User: The target is a TIGR03067 domain-containing protein from Brevundimonas: MFASIIASVALALATPPNFQDASRDISAKHEQAPLAGRWTGVMGLGDTEHPINLWFDPDERAGRFQIIGLTSDRNPIQSVTRRGDIVTFTLPSNPVHEFRGTINGARLTGTVRIGGSSNRFSVQRVR

The starting antibody Fv is: VH: QVQLQQSGAELSKPGASVKMSCKASGYTFDSLTIHWIKQRPGQGLEWIGYIKSENDEIEYNQNFKDKATLTADKSSSTAYMELSSLTSEDSAVYYCARNNYLFQYWGQGTTLTVSS VL: DIQLTQSPSSLAVSAGDNVTMSCKSSQSLLEHWFNKYLLAWYQQKPGQSPKLLIYWASTRYSGVPDRFTGSGSGTDFTLTISRVQVEDLAIYYCHQSFEGHTFGGGTKLEIK

Backbone model:
Amino acid sequence: MFASIIASVALALATPPNFQDASRDISAKHEQAPLAGRWTGVMGLGDTEHPINLWFDPDERAGRFQIIGLTSDRNPIQSVTRRGDIVTFTLPSNPVHEFRGTINGARLTGTVRIGGSSNRFSVQRVR
Amino acid sequence: QVQLQQSGAELSKPGASVKMSCKASGYTFDSLTIHWIKQRPGQGLEWIGYIKSENDEIEYNQNFKDKATLTADKSSSTAYMELSSLTSEDSAVYYCARNNYLFQYWGQGTTLTVSS
Amino acid sequence: DIQLTQSPSSLAVSAGDNVTMSCKSSQSLLEHWFNKYLLAWYQQKPGQSPKLLIYWASTRYSGVPDRFTGSGSGTDFTLTISRVQVEDLAIYYCHQSFEGHTFGGGTKLEIK
């Protein structure tokens, strides 16, 4: 439920009964979920999944990427663009890795194209 | 499990067009990517292109850009390929395949025969 | 475009033999971040659709018997079938996914 009131006055928290069902709060305003910060999750690679970290800089135009166990944490994320909840970005690899995902709250999920193949990824914001 | 069911064999004349289908079942179709592959007898496999149903993204092998038209109907989980200006070179079996990362799921093939 | 050349075009062996077939690429298929070759092998039995056997040059797809072995690096790749069985009668295709999709011309395996 969403009221267009004045509502932006305060974020109220409630647990369910303890009320923490996302419901209440939030009143989510019309603001987009932030992209900046750290995200962690998995990326499909063939018929397996590998853990990954993403960091987007505060200006949301760049960042860094890590495939945990395979790469350092200093690999750049490039070409970050965002249109609404749709985020695209690339990794400077050969072939280029092209990410296209949707932010939904604290989750960012979508696909990554590596050459002629397509894989899925799913990450969640770290705090 | 994931299944791809293709439409039946086609017999056509030179100069005509034909439209064949590939229906996916077994999992959600919001992220369906369907590739099409041509196989002429004795000629091996040739990639035609793909369509993603979630955003209608399409890519063609350059050799098929003027020959094939890919479409999809998300509500019926069906991808289509139309071949135009048919010649005897278009006689082949046409497969659809799903690419979750590689071509792990294939349809049974649609045989097209173009005869004068 | 990346070309894949398979050899031999056909071969015939007795059940129980080991066979080896080659796939050569016109350029490297190495994906640098994962350090994987984007090369796969497919089996097509008579009257059937292709079936994925090997990906990343040497990784067997789930359910593929261990007598199928992929190897190679750079531009030169090999599929080896040990202790060939009658049901291995098929055409074997290599496939690259580094840039678009290309299949080799195939190697037809027959059992004497």

Where is the site?

Expert: The light chain (LC) covers a largely hydrophobic patch around target Leu45, Phe65 and Ile67, while the heavy chain (HC) reaches Asp47, Arg113 and Ser118. Numbering is sequential along each chain, and residues labelled HC or LC are the antibody's; the others are the target's. All structures and changes in binding here are predicted, not measured.

User: What does HC p.Tyr101Gly do in CDR-H3?

Expert: It is predicted to diminish binding sharply. HC Tyr101 lies against Gly46 and Asp47 and bonds backbone to backbone with Ser118. Glycine removes the ring and may loosen the loop, and the candidate cannot be placed reliably.

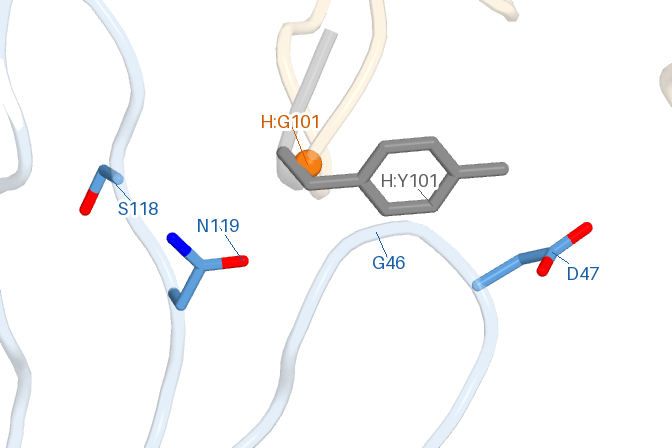
HC p.Tyr101Gly overlaid near Gly46, Asp47 and Ser118, with the old side chain gray, the new orange and the target blue. Only one of the repeated predictions is pictured each time, with dashes for its possible hydrogen bonds; the text follows the consensus of the predictions, so the two can differ.

User: And LC p.Glu31Gln, in CDR-L1?

Expert: This candidate is expected to be a much weaker binder. LC Glu31 touches Pro95 and hydrogen-bonds to His97. Glutamine is similar in size but neutral; with its placement uncertain, the cause stays open.

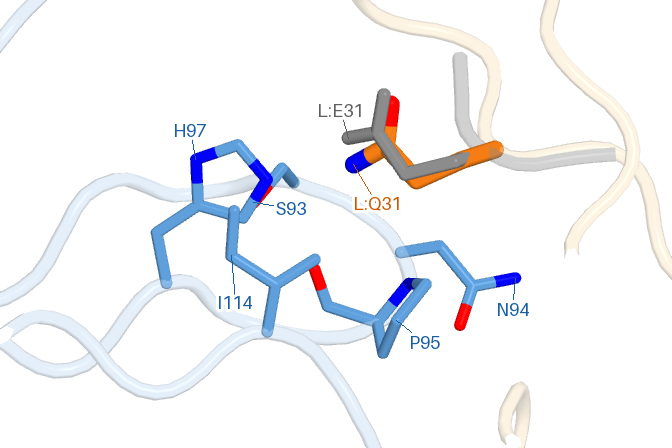
LC p.Glu31Gln overlaid near Pro95 and His97.

User: What about HC p.Asn100Thr with LC p.Glu31His and p.Phe34Arg?

Expert: The modelled interface deteriorates greatly, leaving no dependable arrangement. HC Asn100 only grazes the target, but LC Phe34 nestles among Met43, Leu45, Ile67 and Ile114. A charge there is plausibly costly, though the mutations cannot be separated.

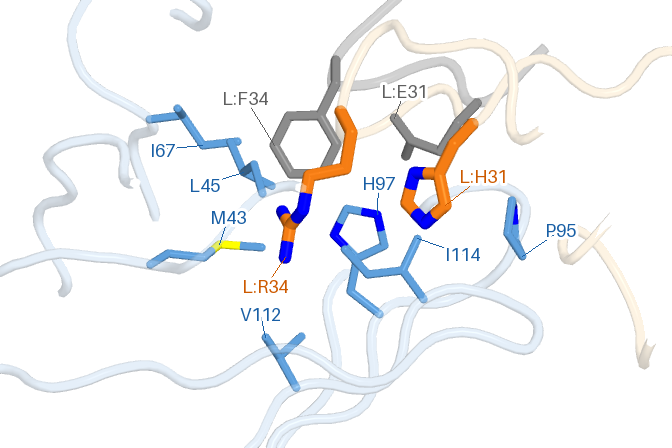
LC p.Phe34Arg and p.Glu31His overlaid near Met43, Leu45, Ile67 and His97.

User: LC p.Trp33Gln together with p.Ser97Leu?

Expert: The pair is expected to hurt badly. LC Trp33 rests against Phe65, Leu91 and His97, while LC Ser97 in CDR-L3 bonds to Gly116 through its backbone. The new complex is uncertain, but polar glutamine seems a poor substitute for the ring.

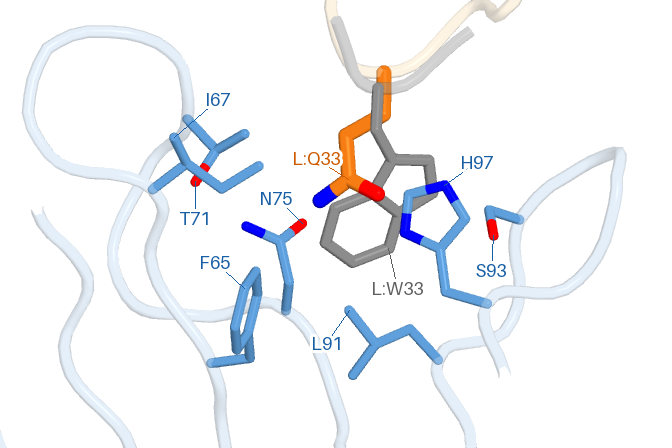
LC p.Trp33Gln overlaid near Phe65, Leu91 and His97.

User: How does HC p.Leu102Arg fare?

Expert: The modelled interaction gets much stronger, making this the best design so far. Leucine has no lasting contact, whereas arginine forms a salt bridge with Asp47, the likely source of the gain. Elsewhere, HC Glu54 pairs with Arg120, while HC Tyr50 and HC Glu57 lose bonds to Arg113.

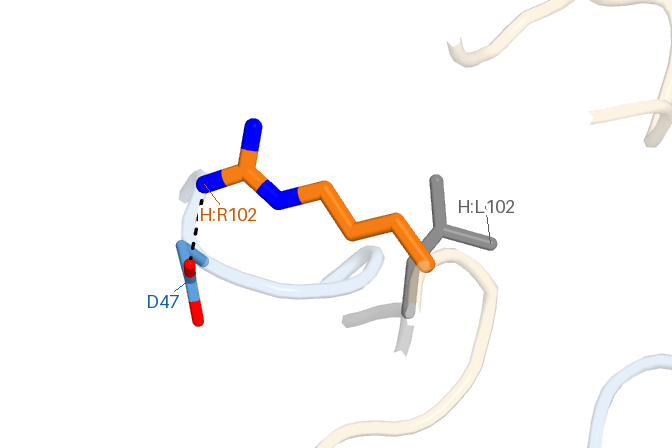
HC p.Leu102Arg beside Asp47, with the old binder overlaid.

User: On that design, what of HC p.Tyr50Phe, HC p.Glu59Trp and LC p.Leu30Gly?

Expert: They are predicted to diminish binding greatly, with no trustworthy placement. HC Tyr50 touches Ser118, and LC Leu30 brushes Asn94. Tryptophan cannot keep HC Glu59's salt bridge with Arg113, which may contribute.

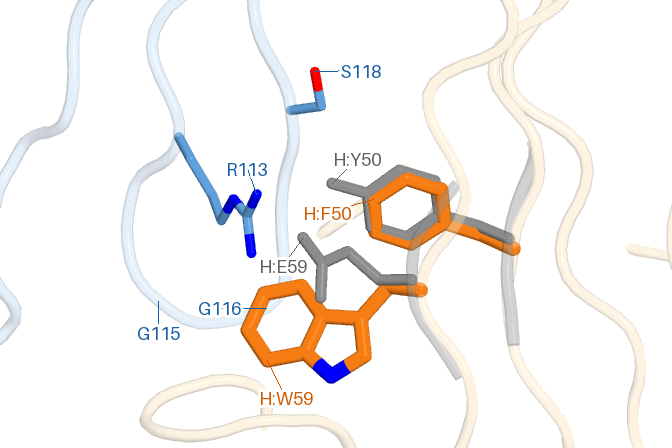
HC p.Glu59Trp and p.Tyr50Phe near Arg113 and Ser118.

User: And HC p.Tyr101Arg?

Expert: The modelled interaction gets far weaker. Here the tyrosine lies along Leu45 and Gly46 and hydrogen-bonds to Ile114's backbone and Asn119. A long cation may fit poorly beside HC Arg102, but the structure is too uncertain to say.

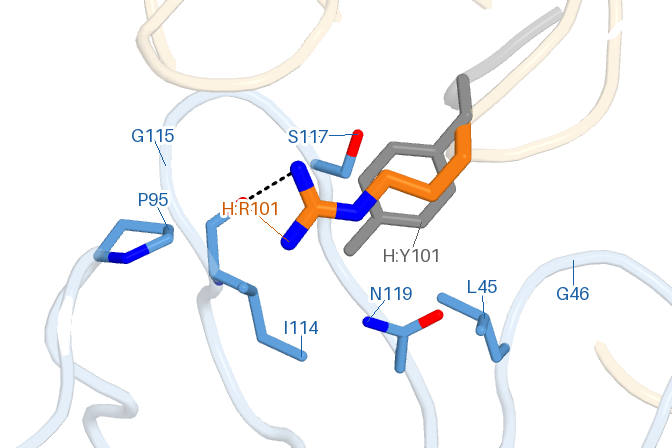
HC p.Tyr101Arg near Leu45, Gly46, Ile114 and Asn119.

User: What does LC p.Trp56Leu do in CDR-L2?

Expert: It is expected to hurt considerably. Tryptophan covers Leu45, while leucine makes no stable contact, despite small gains elsewhere. Being hydrophobic is apparently not enough without the ring's reach.

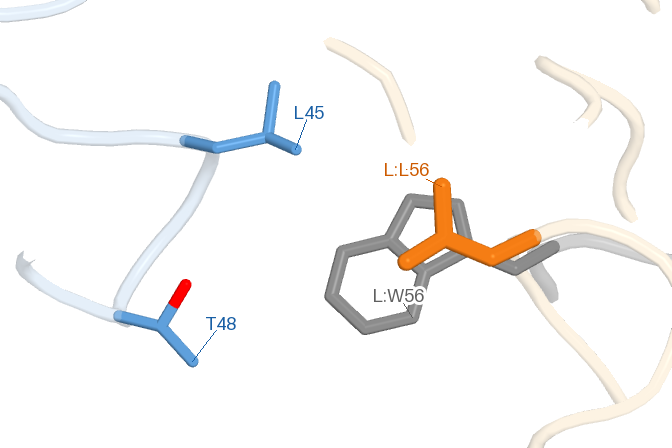
LC p.Trp56Leu near Leu45 and Thr48.

User: How about HC p.Thr33Asp with p.Asn55Phe?

Expert: The modelled interface improves, and both carry forward. HC position 33 skims Ser118 before and after. HC Asn55 hardly reaches Thr111, but phenylalanine settles against Gly110, Thr111 and Arg120. That added surface may explain the gain, though neither mutation appears alone.

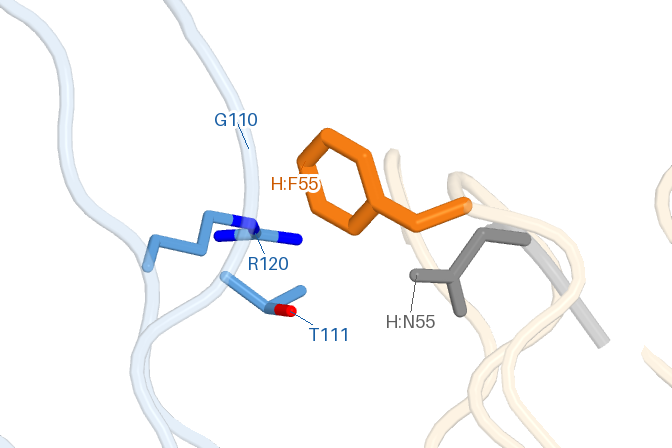
HC p.Asn55Phe near Gly110, Thr111 and Arg120.

User: HC p.Ser31Gly, HC p.Lys52Leu and LC p.Ser97Asp?

Expert: These are predicted to boost binding, and all are kept. HC Gly31's backbone bonds to Arg120, and HC Leu52 keeps the Thr111 contact while removing a positive charge near that arginine. LC Asp97 retains the Gly116 bond and adds one to Ser117. The antibody also shifts, pairing HC Asp33 with Arg113, so credit cannot be assigned.

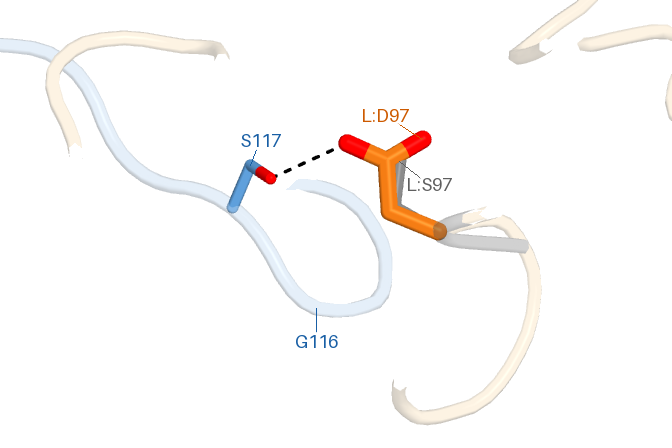
LC p.Ser97Asp near Gly116 and Ser117, with the old binder overlaid.

User: What about HC p.His35Leu, HC p.Tyr101Gln and LC p.Glu31Ser?

Expert: Predicted binding is about the same, so none is kept. HC Leu35 loses a faint Gly116 contact, HC Gln101 trades Gly46, Asp47 and Ser118 for Ser117, and LC Ser31 gives up the His97 bond. As the antibody repositions, new bonds from HC Asn99 and HC Arg102 may compensate.

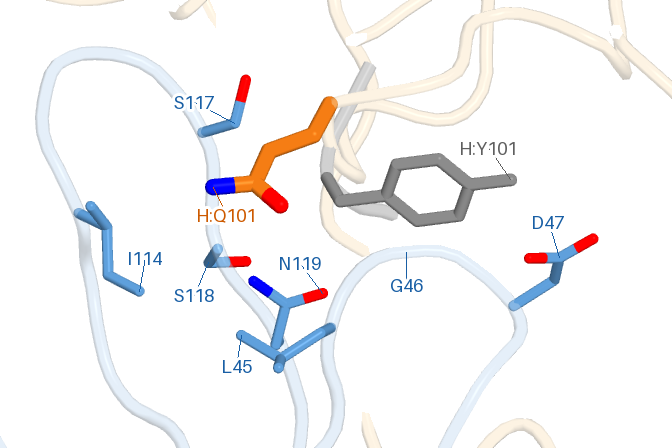
HC p.Tyr101Gln near Gly46, Asp47, Ser117 and Ser118.

User: And HC p.Leu32Tyr with LC p.Trp33Phe and p.Tyr61Ala?

Expert: This candidate is expected to be a stronger binder and becomes the best design so far. HC Tyr32 meets Arg120 as leucine does, and LC position 61 stays out of contact. LC Phe33 keeps most of tryptophan's neighbours and gains a backbone bond to Ser93. With a shift in position, LC Glu31 also reaches Ser93 and Ile114. The smaller ring may seat better, but its effect is not isolated.

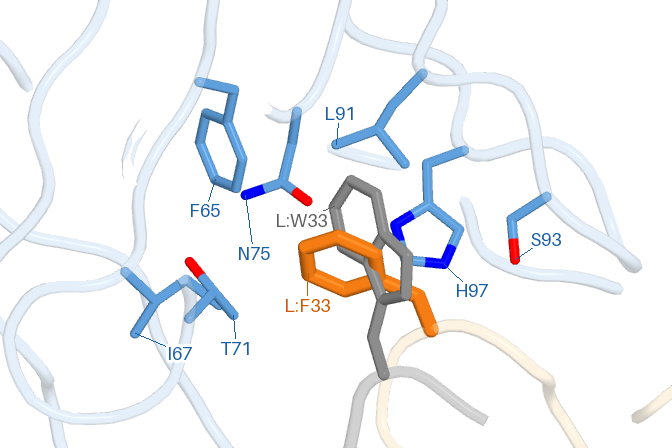
LC p.Trp33Phe near Phe65, Ile67, Leu91 and Ser93.

User: What happens with HC p.Tyr101Gly, LC p.Glu31Asp and LC p.Glu99Asp?

Expert: The modelled interaction holds roughly steady, and they are not adopted. HC Gly101 keeps only the Ser118 backbone bond, while HC Arg102 picks up Gly46, perhaps explaining why glycine is tolerated now. LC Asp31 holds Pro95 and His97 but loses Ser93 and Ile114. LC position 99 has no lasting contact either way.

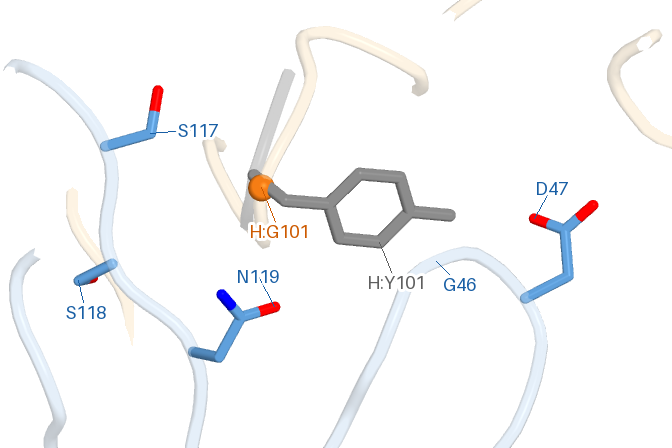
HC p.Tyr101Gly near Gly46, Asp47 and Ser118.

User: LC p.Asp97Lys by itself?

Expert: It is expected to hurt. The Gly116 backbone bond survives, but lysine merely leans on Ser117, and HC Asn99 loses its bonds to Ser117 and Ser118. Aspartate, a hydrogen-bond acceptor, probably suits this polar network better.

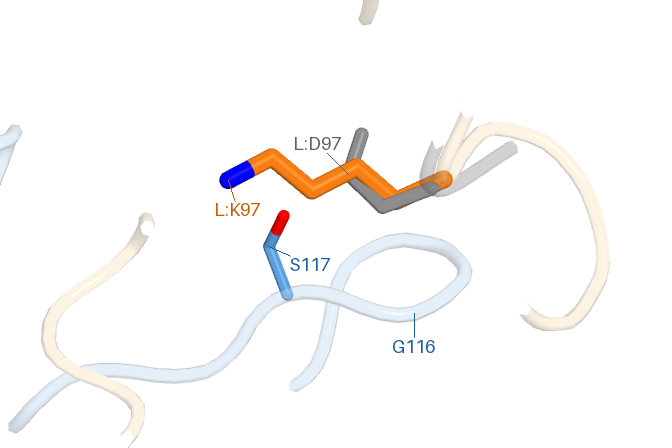
LC p.Asp97Lys near Gly116 and Ser117.

User: How do HC p.Glu57Ile, HC p.Arg102Lys and LC p.Glu31Asp compare?

Expert: The modelled interface is about as good, so the best design so far stands. HC Ile57 loses salt bridges to Arg100 and Arg113, HC Lys102 no longer holds Asp47, and LC Asp31 again drops Ser93 and Ile114. The contacts do not explain why this costs so little.

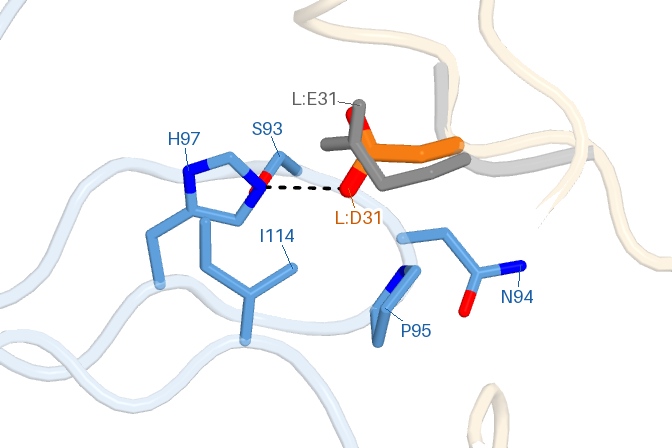
LC p.Glu31Asp near Ser93, Pro95, His97 and Ile114.

User: And HC p.Tyr101Ala with LC p.Ser62Arg and p.Glu99Leu?

Expert: They are expected neither to help nor to hurt, and are left out. HC Ala101 retains just the Ser118 backbone bond, and LC Leu99 stays clear of the target. LC Arg62 turns a glancing contact with Asp47 into a salt bridge, possibly offsetting the lost ring.

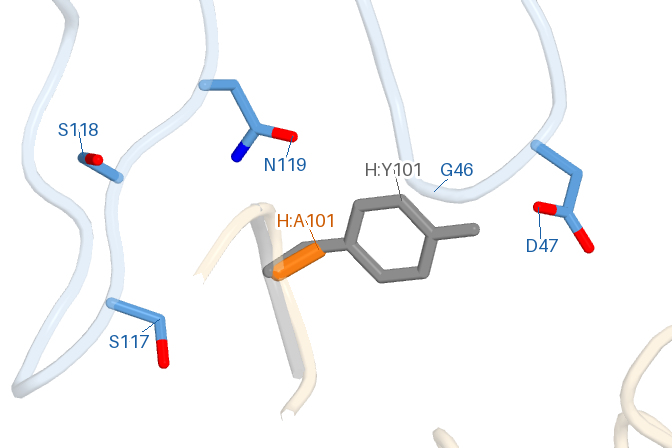
HC p.Tyr101Ala near Gly46, Asp47 and Ser118.

User: What of HC p.Asn99Asp, HC p.Tyr101Gly and LC p.Glu31Asp?

Expert: Predicted binding changes little, and none carries forward. HC Asp99 loses the Ser117 hydrogen bond but keeps the one to Ser118, and LC Asp31 still holds His97. HC Arg102 spreads over Gly46 and Asp47, apparently standing in for the tyrosine.

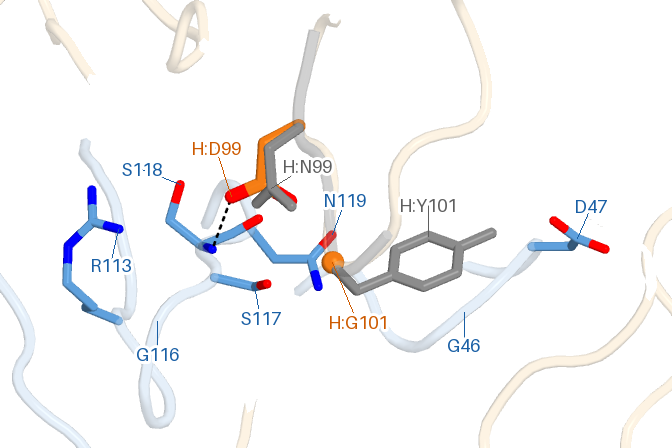
HC p.Tyr101Gly and p.Asn99Asp near Asp47, Ser117 and Ser118.

User: Which design is best overall?

Expert: The one combining HC p.Ser31Gly, p.Leu32Tyr, p.Thr33Asp, p.Lys52Leu, p.Asn55Phe and p.Leu102Arg with LC p.Trp33Phe, p.Tyr61Ala and p.Ser97Asp. Its interface is confidently modelled, and it is expected to be a much stronger binder than the start.

Its sequence is: VH: QVQLQQSGAELSKPGASVKMSCKASGYTFDGYDIHWIKQRPGQGLEWIGYILSEFDEIEYNQNFKDKATLTADKSSSTAYMELSSLTSEDSAVYYCARNNYRFQYWGQGTTLTVSS VL: DIQLTQSPSSLAVSAGDNVTMSCKSSQSLLEHFFNKYLLAWYQQKPGQSPKLLIYWASTRASGVPDRFTGSGSGTDFTLTISRVQVEDLAIYYCHQDFEGHTFGGGTKLEIK

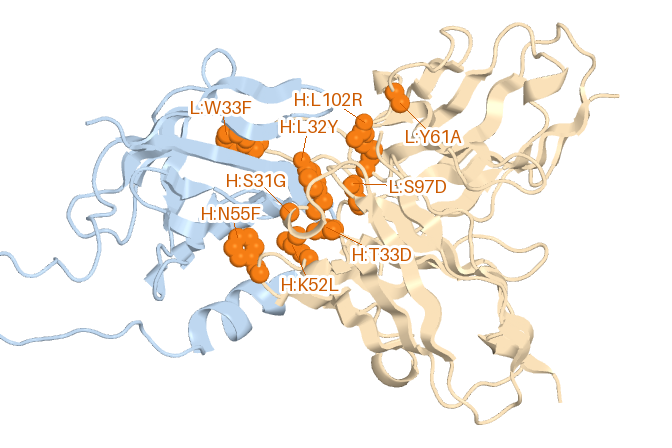
The final complex, target pale blue and binder pale orange, with changed side chains as orange spheres.

User: So what does this target want?

Expert: The predictions favor aromatic rings over the hydrophobic patch: LC Phe33 against Phe65 and Leu91, LC Phe34 among Met43, Ile67 and Ile114, and LC Trp56 on Leu45. HC Phe55 adds surface near Ile86 and Gly110.

Around these, they favor complementary charge: HC Arg102 facing Asp47, and HC Asp33, Glu54 and Glu57 facing the target's arginines, although some salt bridges appear dispensable. LC Asp97 and HC Asn99 supply hydrogen bonds along Gly116 to Ser118. LC position 31 works with glutamate, and with aspartate or serine in later combinations. HC Tyr101 matters early, but later candidates tolerate smaller residues alongside other mutations.

The predictions argue against leucine at LC 56, glutamine at LC 31, lysine at LC 97 and arginine at HC 101, and, less certainly, against polar or charged replacements for the rings at LC 33 and 34.